# Design review: an antibody Fv against BolA-like protein 1 from *Perkinsus*

Target, BolA-like protein 1 (possibly one domain of it): MSRATYTAILRKVTDRLKPTLINIIDDSAKHASHAPMRGSDRLETHFRVEVVSDGFKGLNRVQRQKLMYSILSEEMDSNPGGTVHALSMSCKTPDEVNNSNH

Starting antibody Fv, heavy chain (HC) and light chain (LC): VH: EVHLQQSGPELVKPGASVKMSCKTSGYTDKNYFAHWMKQSHGKSLEWIGGIQSKTRYTTYNQKFKVRATLTVGRSSSTAYMDLRSLTSEDSAVYYCVRFVFEGGYKVHVWGAGTTVTVSS VL: DIVLTQSPGSLTVSLGQRATISCRASESVTSDGTSNMHWYQQKPGQSPKLLIYRASNLQFGIPARFNGSGSGTDFALTINPVEADDVATYFCQQSRNGQKTFGGGTKLEIK

A model of the two together, with the target as the first chain:
Amino acid sequence: MSRATYTAILRKVTDRLKPTLINIIDDSAKHASHAPMRGSDRLETHFRVEVVSDGFKGLNRVQRQKLMYSILSEEMDSNPGGTVHALSMSCKTPDEVNNSNH
Amino acid sequence: EVHLQQSGPELVKPGASVKMSCKTSGYTDKNYFAHWMKQSHGKSLEWIGGIQSKTRYTTYNQKFKVRATLTVGRSSSTAYMDLRSLTSEDSAVYYCVRFVFEGGYKVHVWGAGTTVTVSS
Amino acid sequence: DIVLTQSPGSLTVSLGQRATISCRASESVTSDGTSNMHWYQQKPGQSPKLLIYRASNLQFGIPARFNGSGSGTDFALTINPVEADDVATYFCQQSRNGQKTFGGGTKLEIK
């Protein structure tokens, strides 16, 4: 009910990418400068998503963005009823995380 | 008031290319998806593709992917569609569409359309 | 591609009556209880206008006499009561998986 978009992001990314880490931060409250829209679609507008998955292996940064947009296409505000206006992404492989100081 | 201003009508020959524009005025948020739709006279709509203005992510109807290129101006509120290798089947009205937030509400805004006529 | 079949192709009703337009999808457009089916109105010489999104949600500024229903593959738009201003062609449109297809349209006329 209150987190329908968050839940959809979690499920769709988990199903498609089987991540070893997923972190979803809803920043919508920081950007709530307008009167509320009807229903819940206005409340879940800004997200930061961190995903670590072998599914990104062989993909460059642009290709990883394309993959994430395709997975979450129904949640984007480009579709009627989609609420996500801004999506910030960190998309890495487990190897890239380990090489960056672990 | 928010308006999507589309470029004027095009009369071209088979094999030519056209580049259409769609400029948002009366709205300051330049982070959007723009979509392009085709409508032949008396027919239904076909989705051509969409582009995200910030990331430049594009998605296309496979039918048009080879011949259509969607772009957005560097720091402007103008979206473009370049359609190549035109045939008489491409004679249609082409609409651009985006969502905006107005008065706290999400509003679906369509341009008035660009008419393309392909004649021998 | 998901094919949308609208029926009827045209519909003539009297003022004040109920009009019902159906749209059937070749495969489900419902995901996680959310139906990615939308309805548009297009009057002659005009751009389409969004009426209903996600099957049953009324777009801002659209009169409450427009109502959408359905899930999965079967959807309907109901106009009750029909008014003179409703003479138009109506399209369903699905947006499952980021792809968009439209029904063939239903022309509504007043007798």
């Amino acid at each position: 009910m209150s987190r329908a978009t968050y839940t959809a992001i979690l499920r769709k990314v988990t199903d498609r990418l089987k991540p070893t880490l997923i972190n979803i931060i809803d920043d919508s409250a920081k950007h709530a400068s307008h009167a509320p829209m009807r229903g819940s679609d206005r409340l879940e507008t800004h997200f930061r998503v961190e995903v670590v998955s072998d599914g990104f292996k062989g993909l460059n940064r642009v290709q990883r963005q394309k993959l994430m947009y395709s997975i979450l296409s129904e949640e984007m505000d480009s579709n009627p009823g989609g609420t996500v206006h801004a999506l910030s992404m960190s998309c890495k492989t487990p190897d890239e995380v380990n090489n960056s100081n672990h | 008031e928010v308006h999507l201003q589309q470029s004027g009508p095009e009369l071209v020959k088979p094999g030519a290319s056209v580049k259409m524009s769609c400029k948002t005025s009366g709205y300051t948020d330049k982070n959007y998806f723009a979509h392009w739709m085709k409508q032949s006279h008396g027919k239904s709509l076909e989705w051509i593709g969409g582009i995200q203005s910030k990331t430049r992510y594009t998605t296309y109807n496979q039918k048009f992917k080879v011949r259509a290129t969607l772009t957005v101006g560097r720091s402007s509120s103008t979206a473009y569609m370049d359609l190549r290798s035109l045939t008489s089947e491409d004679s249609a009205v082409y609409y651009c569409v985006r969502f905006v937030f107005e008065g706290g509400y999400k509003v679906h805004v369509w341009g008035a359309g660009t008419t393309v006529t392909v004649s021998s | 591609d998901i094919v949308l079949t609208q029926s009827p192709g045209s519909l003539t009703v009297s003022l004040g009556q109920r009009a019902t337009i159906s749209c059937r999808a070749s495969e489900s457009v419902t995901s996680d209880g959310t139906s990615n089916m939308h309805w548009y109105q297009q009057k002659p010489g005009q751009s389409p206008k969004l009426l209903i999104y996600r099957a049953s949600n009324l777009q801002f500024g659209i009169p409450a006499r427009f109502n959408g229903s359905g899930s999965g593959t079967d959807f309907a738009l109901t106009i009750n009561p029909v008014e003179a201003d409703d003479v138009a062609t109506y399209f369903c449109q699905q947006s499952r998986n980021g792809q968009k297809t439209f029904g063939g349209g239903t022309k509504l006329e007043i007798k």

Structures and outcomes alike were computed, not measured, so every effect on binding described here is a prediction drawn from modelled complexes. Numbering runs sequentially along each chain.

The site combined helical surfaces with a loop. HC Phe33 and Phe99 lay against the target's loop at Asp77 to Pro80, and HC Lys106 hydrogen-bonded to that loop's backbone. HC Tyr57 covered the target's Lys66 and Tyr69. The light chain reached the target's Arg11, Glu74 and Pro80. Each design below was compared with the incumbent, the best design at that point.

## 1. LC Gly98Gln

This substitution was in CDR-L3, where Gly98 made a hydrogen bond from its backbone to the target's Ser73. Grafting Gln98 onto the incumbent was predicted to leave its grip on the target roughly unchanged, so the incumbent stayed. Gln98 lost that bond and rested on the target's Ser70 instead. One polar contact probably stood in for another.

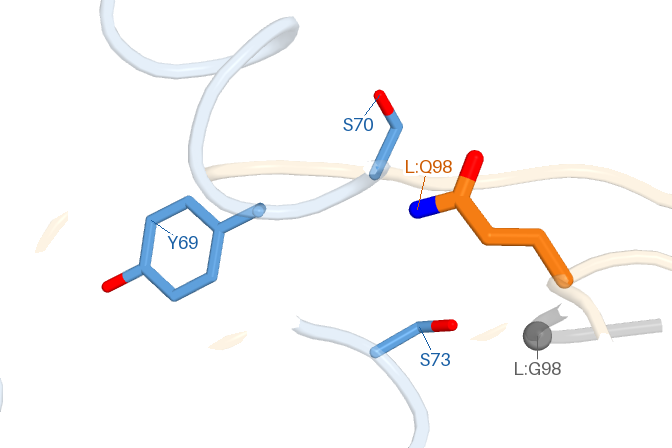
LC Gly98Gln near the target's Tyr69, Ser70 and Ser73, with the old side chain gray, the new one orange and the target blue. Each close-up shows one of several predicted models, with close polar atoms joined by dashes; the text goes by what most predictions agree on, which may be fewer bonds.

## 2. HC Phe101Tyr / LC Asp32Tyr

In CDR-H3, Phe101 lay against the target's Met37 and His85. In CDR-L1, Asp32 formed a salt bridge with the target's Arg11. Swapped into the incumbent, the pair was predicted to boost binding by a large margin and became the new incumbent. Tyr101 only grazed Thr45, Asp77 and Thr83, while Tyr32 covered Arg11, Lys12 and Asp15 and hydrogen-bonded to Asp15. The contacts do not show which substitution mattered more.

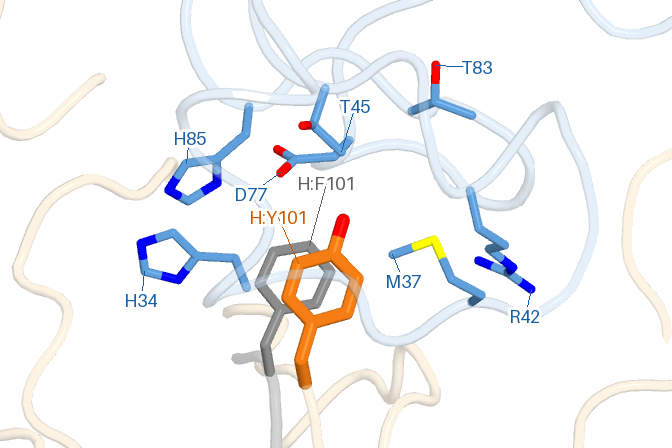
HC Phe101Tyr beside the target's Met37, Asp77, Thr83 and His85.

## 3. LC Ser31Gly / LC Tyr32Arg

Both residues sat in CDR-L1. Ser31 brushed the target's Lys12 and Glu74; Tyr32 covered Arg11, Lys12 and Asp15 and hydrogen-bonded to Asp15. The predicted outcome for engagement of the target was a loss, and the design was dropped. Gly31 made no lasting contact. Arg32 gained a salt bridge with Asp15 but sat close to Arg11, where repulsion between like charges may have cost more than the bridge returned.

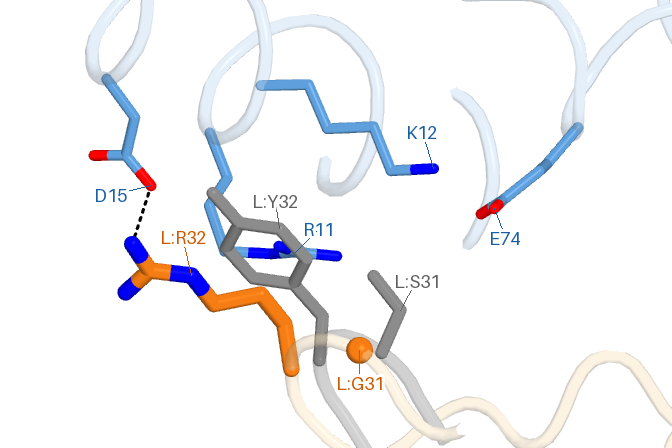
LC Ser31Gly and Tyr32Arg near the target's Arg11, Lys12, Asp15 and Glu74.

## 4. LC Lys100Phe

Lys100, in CDR-L3, hydrogen-bonded to the target's Asn79. With Phe100 in its place, the interface was predicted to bind better, and the design became the incumbent. Phe100 itself touched Ser78, Asn79 and Pro80 only lightly. Elsewhere, HC His35 and HC Lys106 gained hydrogen bonds to the backbone of Ser78 and Pro80 respectively. A nonpolar ring probably suited the ground beside Pro80 better than a charged chain did.

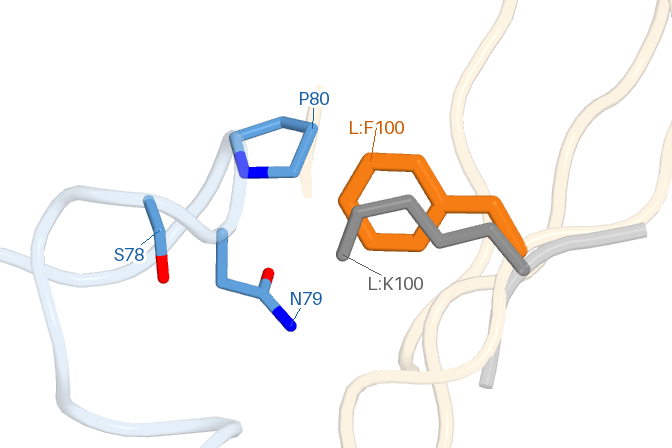
LC Lys100Phe beside the target's Ser78, Asn79 and Pro80.

## 5. HC Thr55Val / HC Tyr57Phe / LC Asn36Arg

In CDR-H2, Thr55 grazed the target's Tyr69 and Tyr57 covered Lys66 and Tyr69. In CDR-L1, Asn36 hydrogen-bonded to Glu74. With all three in the binder, predicted affinity for the target fell, and the incumbent stood. Val55 settled on Tyr69 and Phe57 kept its predecessor's contacts. Arg36 formed salt bridges with Glu74 and Glu75 but lay near Lys12, a like charge that may have offset them.

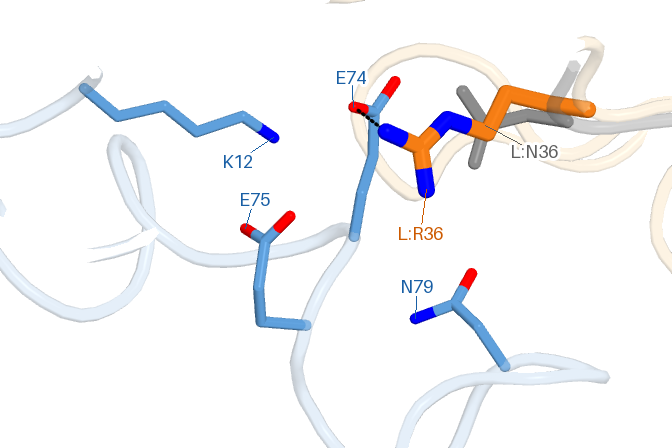
LC Asn36Arg near the target's Lys12, Glu74, Glu75 and Asn79.

## 6. HC Phe99Trp / HC Lys106Ile / LC Ser95Glu

In CDR-H3, Phe99 lay against the target's Pro80, and Lys106 hydrogen-bonded to the backbone of Asp77, Asn79, Pro80 and Gly82. In CDR-L3, Ser95 hydrogen-bonded to Asn79. It would seem that this trio left predicted affinity far lower, and it was not kept. Trp99 moved onto Asp77 and Ser78, Ile106 touched only Thr83, and Glu95 bonded to Ser73 and Asn79 close to like-charged Glu74. Ile cannot replace the hydrogen bonds of Lys, a likely part of the loss.

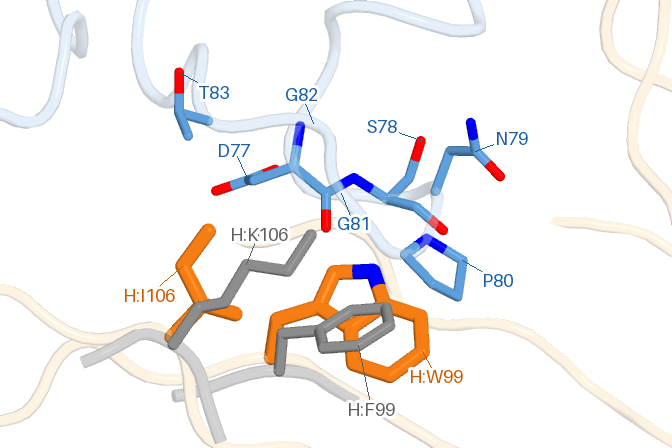
HC Phe99Trp and Lys106Ile along the target's loop from Asp77 to Thr83.

## 7. HC Phe99Tyr / HC Tyr105His / LC Tyr32Asp

Phe99 lay against the target's Pro80, and Tyr105, also in CDR-H3, brushed Arg42. LC Tyr32 covered Arg11, Lys12 and Asp15. Grafting the three onto the incumbent was predicted to leave its grip about the same, so nothing was carried forward. Tyr99 shifted to Asp77 and Ser78, His105 made no lasting contact, and Asp32 formed a salt bridge with Arg11. That bridge may have repaid the lost tyrosine contacts.

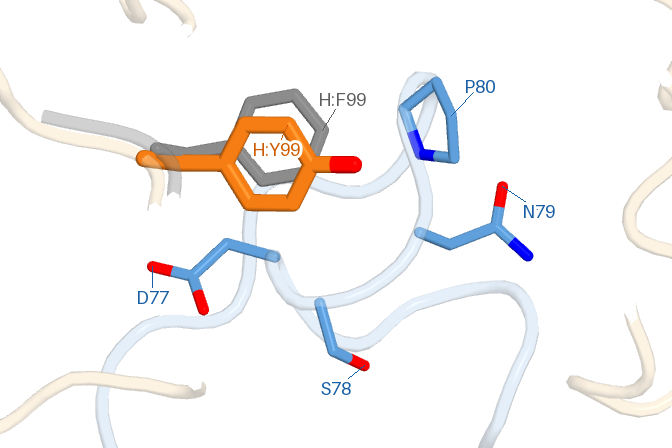
HC Phe99Tyr beside the target's Asp77, Ser78, Asn79 and Pro80.

## 8. HC Thr55Val / LC Asn36Arg

Thr55 grazed the target's Tyr69, while LC Asn36 hydrogen-bonded to Glu74. Swapped into the incumbent, the two were predicted to impair binding, and the design was set aside. Val55 again rested on Tyr69. Arg36 made a salt bridge with Glu74 but again sat near Lys12, so charge repulsion remained a plausible cost.

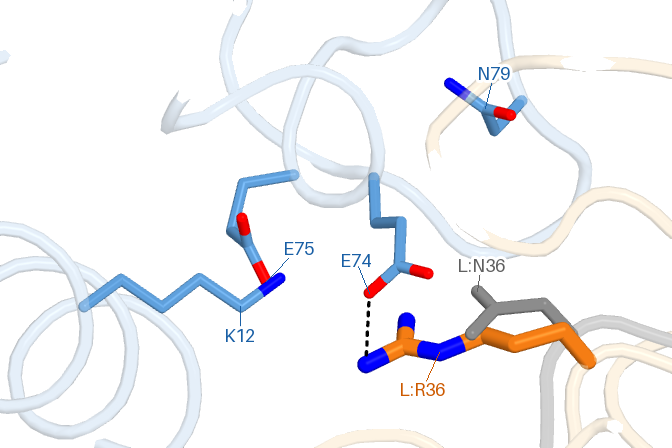
LC Asn36Arg, from the pair with HC Thr55Val, near the target's Lys12, Glu74, Glu75 and Asn79.

## 9. HC Arg56Gly / LC Asn36Arg

HC Arg56, in CDR-H2, had no lasting contact with the target; LC Asn36 held Glu74 through a hydrogen bond. The predicted outcome for engagement of the target was a loss, and the incumbent remained. Gly56 was equally detached. Arg36 repeated its salt bridge with Glu74 and its closeness to Lys12, and LC Ser95 lost its hydrogen bonds to Asn79. Arg36 was the likelier culprit, though it was never tried alone.

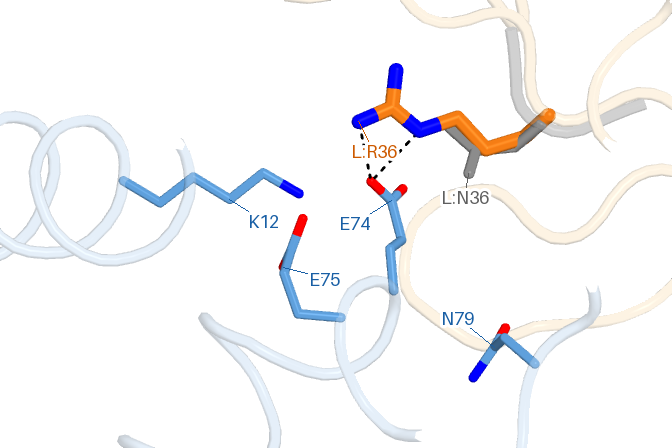
LC Asn36Arg, from the pair with HC Arg56Gly, near the target's Lys12, Glu74, Glu75 and Asn79.

## 10. HC Tyr101Glu / HC Gly103Ile / HC Tyr105Lys

All three sat in CDR-H3. Tyr101 lay against the target's Met37, Leu43, Asp77 and His85 and hydrogen-bonded to Asp77; Gly103 and Tyr105 made only glancing contacts around Arg42. The interface was predicted to bind worse, and the design was rejected. Glu101 and Ile103 lost lasting contact, and Lys105 merely brushed Leu43. A charged, nonaromatic Glu was probably a poor substitute for Tyr near Met37 and Leu43.

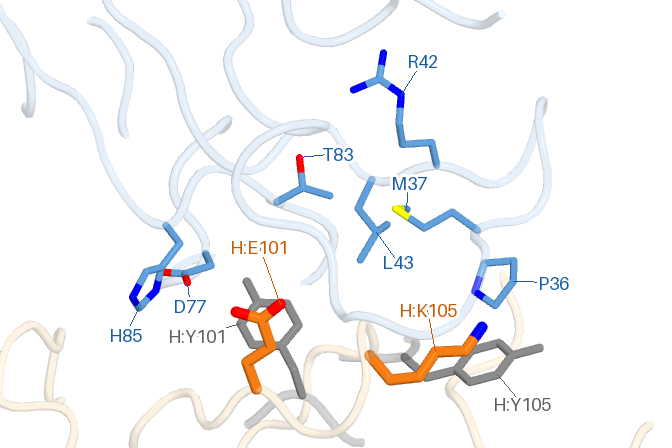
HC Tyr101Glu and Tyr105Lys near the target's Met37, Arg42, Leu43, Asp77 and His85.

## 11. HC Tyr27Gly / HC Thr28Ser / HC Tyr57Ser

Tyr27 and Thr28, in CDR-H1, brushed the target's Pro36, while Tyr57 covered Lys66 and Tyr69. With these substitutions in the binder, predicted affinity roughly held, and the incumbent was retained. None of the new residues kept lasting contact. HC Tyr101 gained contact with Thr45 and a hydrogen bond to the backbone of Thr83, which may have compensated.

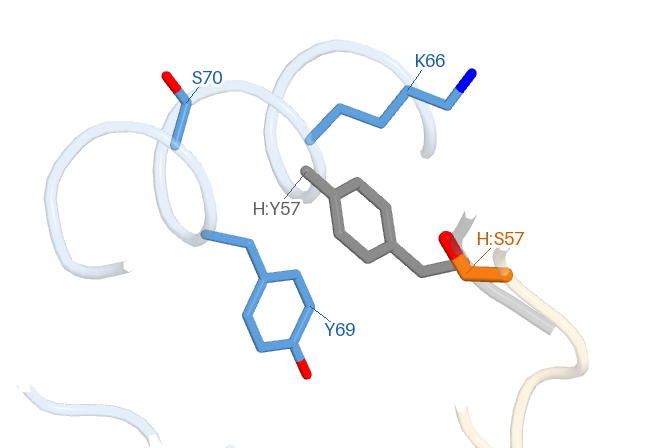
HC Tyr57Ser near the target's Lys66, Tyr69 and Ser70.

## 12. HC Phe99His / HC Tyr101Leu / LC Arg96Lys

Phe99 lay against the target's Pro80, Tyr101 held Met37, Leu43, Asp77 and His85, and LC Arg96, in CDR-L3, grazed Glu74. It would seem that the trio left predicted affinity about where it was, and it was not adopted. His99 hydrogen-bonded to Asp77, Leu101 only brushed Leu43, and Lys96 matched Arg96. The new polar contacts to Asp77 may have offset what Tyr101 had supplied.

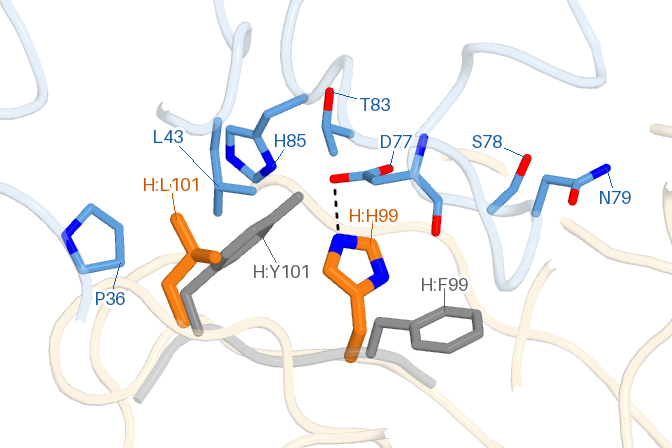
HC Phe99His and Tyr101Leu near the target's Leu43, Asp77, Ser78 and His85.

## 13. HC Tyr57Phe / HC Tyr105Asn / LC Gln99Lys

Tyr57 covered the target's Lys66 and Tyr69, Tyr105 grazed Arg42, and LC Gln99, in CDR-L3, had no lasting contact. Grafting the three onto the incumbent was predicted to improve its grip on the target, and the design became the incumbent. Phe57 now reached Val62 and Gln65 as well as Lys66 and Tyr69; Asn105 and Lys99 made no lasting contact. The less polar ring probably suited Val62 and Tyr69, though the gain cannot be assigned to it alone.

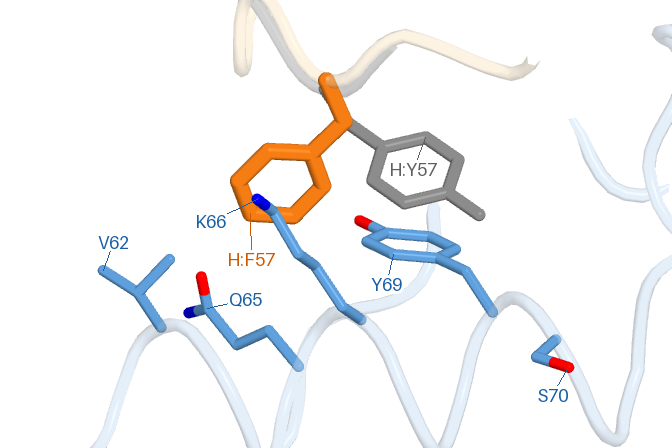
HC Tyr57Phe over the target's Val62, Gln65, Lys66 and Tyr69.

## 14. HC His108Leu

His108 lay at the far end of CDR-H3, without lasting contact with the target. Swapped into the incumbent, Leu108 was predicted not to alter binding appreciably, and the incumbent stayed. Leu108 was equally remote. A few hydrogen bonds elsewhere disappeared from the model, including one from HC Lys106 to the backbone of Pro80, without a matching predicted loss.

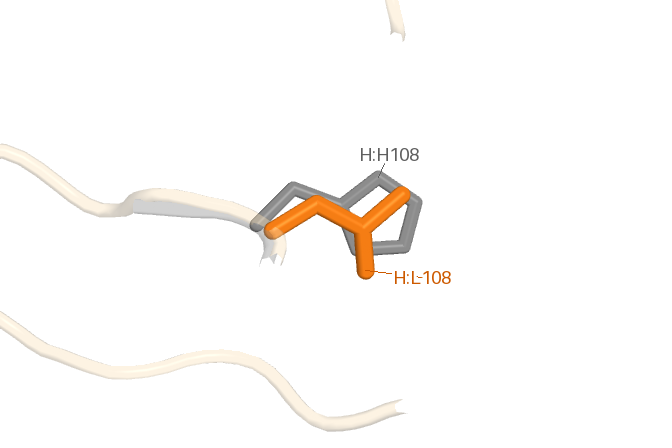
HC His108Leu, with no target residue close enough to be drawn.

## 15. HC Phe99Tyr / HC Gly104Lys / LC Gly98Ala

Phe99 lay against the target's Ser78, Asn79 and Pro80. Gly104, also in CDR-H3, shared a backbone-to-backbone hydrogen bond with Arg38, and LC Gly98 made one from its backbone to Ser73. The predicted outcome for engagement of the target was a large loss, and the design was discarded. Tyr99 turned to Asp77 and Ser78, Ala98 kept its bond, and Lys104 lost the bond to Arg38 and rested on Asp41. The bulkier Lys104 is a plausible cause, but it was not isolated.

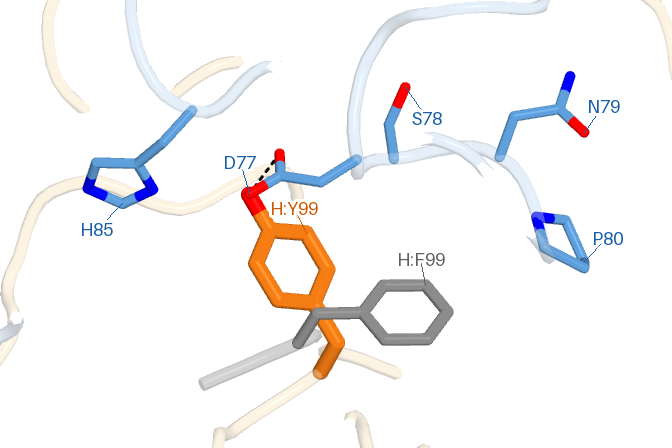
HC Phe99Tyr near the target's Asp77, Ser78, Asn79 and Pro80.

## 16. HC Lys106Arg / LC Tyr32Gln

Lys106 hydrogen-bonded to the backbone of the target's Asp77, Asn79, Pro80 and Gly82; LC Tyr32 covered Arg11, Lys12 and Asp15 and hydrogen-bonded to Asp15. The interface was predicted to bind far worse, and the incumbent stood. Arg106 kept only the bonds to Asp77 and Gly82, and Gln32 lost Asp15. Equal charge evidently did not make Arg equivalent to Lys in the model, though the two losses cannot be separated.

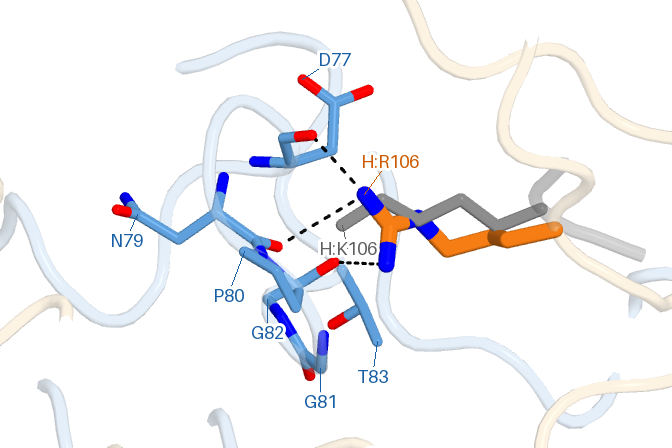
HC Lys106Arg along the target's loop from Asp77 to Thr83.

## 17. HC Phe57Tyr / LC Ser95Asn

Phe57 covered the target's Val62, Gln65, Lys66 and Tyr69, and LC Ser95 hydrogen-bonded to Asn79 through both backbone and side chain. With both substitutions in the binder, predicted affinity fell, and the design was dropped. Tyr57 kept only Lys66, while Asn95 kept its side-chain bond but lost the backbone one. The more polar Tyr probably suited Val62 less well, but Asn95 may have contributed.

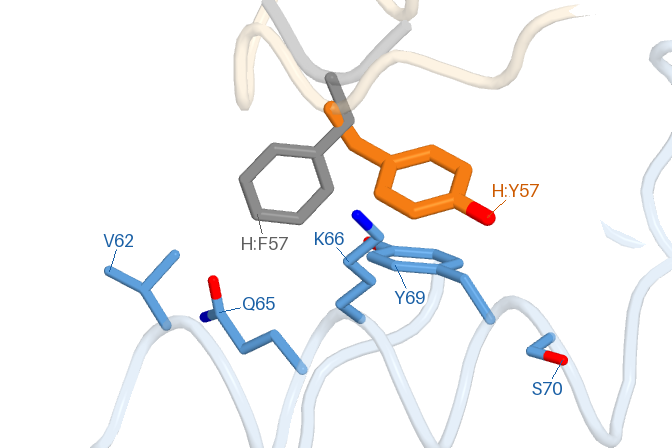
HC Phe57Tyr near the target's Val62, Gln65, Lys66 and Tyr69.

## 18. HC Tyr101Leu / LC Ser95Trp

Tyr101 held the target's Met37, Leu43, Asp77 and His85, with hydrogen bonds to Asp77 and the backbone of Thr83. LC Ser95 was bonded to Asn79. It would seem that the pair left predicted affinity far lower, and it was not carried forward. Leu101 only grazed Leu43 and Thr45. Trp95 spread over Ser73, Glu74 and Asn79, yet its bulk may have disturbed the surroundings, since HC Asn31 lost its contact with His85.

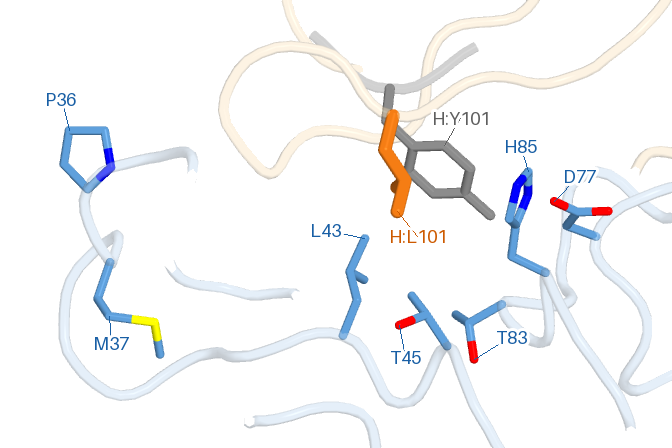
HC Tyr101Leu near the target's Met37, Leu43, Asp77, Thr83 and His85.

## The overall best design

The design from section 13 remained the best, and was predicted to bind far better than the starting antibody.

Final antibody Fv, heavy and light chains: VH: EVHLQQSGPELVKPGASVKMSCKTSGYTDKNYFAHWMKQSHGKSLEWIGGIQSKTRFTTYNQKFKVRATLTVGRSSSTAYMDLRSLTSEDSAVYYCVRFVYEGGNKVHVWGAGTTVTVSS VL: DIVLTQSPGSLTVSLGQRATISCRASESVTSYGTSNMHWYQQKPGQSPKLLIYRASNLQFGIPARFNGSGSGTDFALTINPVEADDVATYFCQQSRNGKFTFGGGTKLEIK

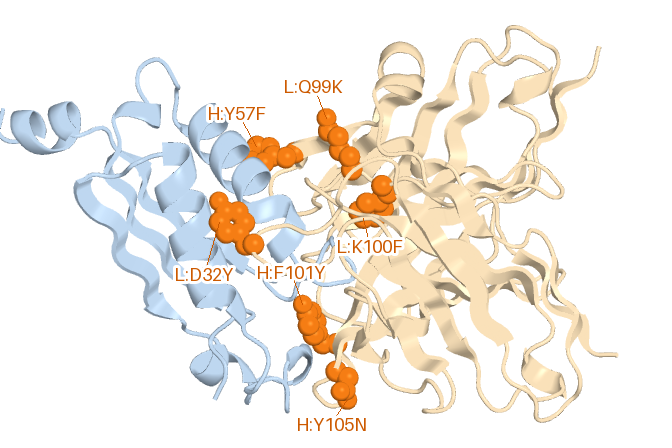
The whole final complex, with the target pale blue, the binder pale orange and the side chains that differ from the start shown as orange spheres.

## What this target wants from a binder

The predictions favored a heavy chain that held the target's loop from Asp77 to Gly82 and a light chain that bordered it. At HC 106 they favored Lys, whose hydrogen bonds reached along that loop; Ile and Arg both appeared in designs that fell far behind, though always with companions. At LC 100 they favored Phe beside Pro80, the clearest lesson here because that substitution was tested alone.

At HC 57 a flat, nonpolar Phe looked best over Val62 and Tyr69, although it also appeared in one losing combination. At HC 101 Tyr was the safer choice: Glu accompanied a loss, while Leu was neutral in one combination and part of a large loss in another. HC 99 gave mixed signals, since Tyr appeared in both a neutral and a much weaker design.

On the light chain, the predictions favored a small Ser at 95, as Glu, Asn and Trp all came with losses. They also favored Asn at 36, since Arg, close to Lys12, was present in three weaker designs. At 32, Tyr and Asp both seemed workable, but Arg near Arg11 did not. The pattern advises against adding positive charge near Arg11 and Lys12, bulk at LC 95, or anything but Gly at HC 104 without testing it alone.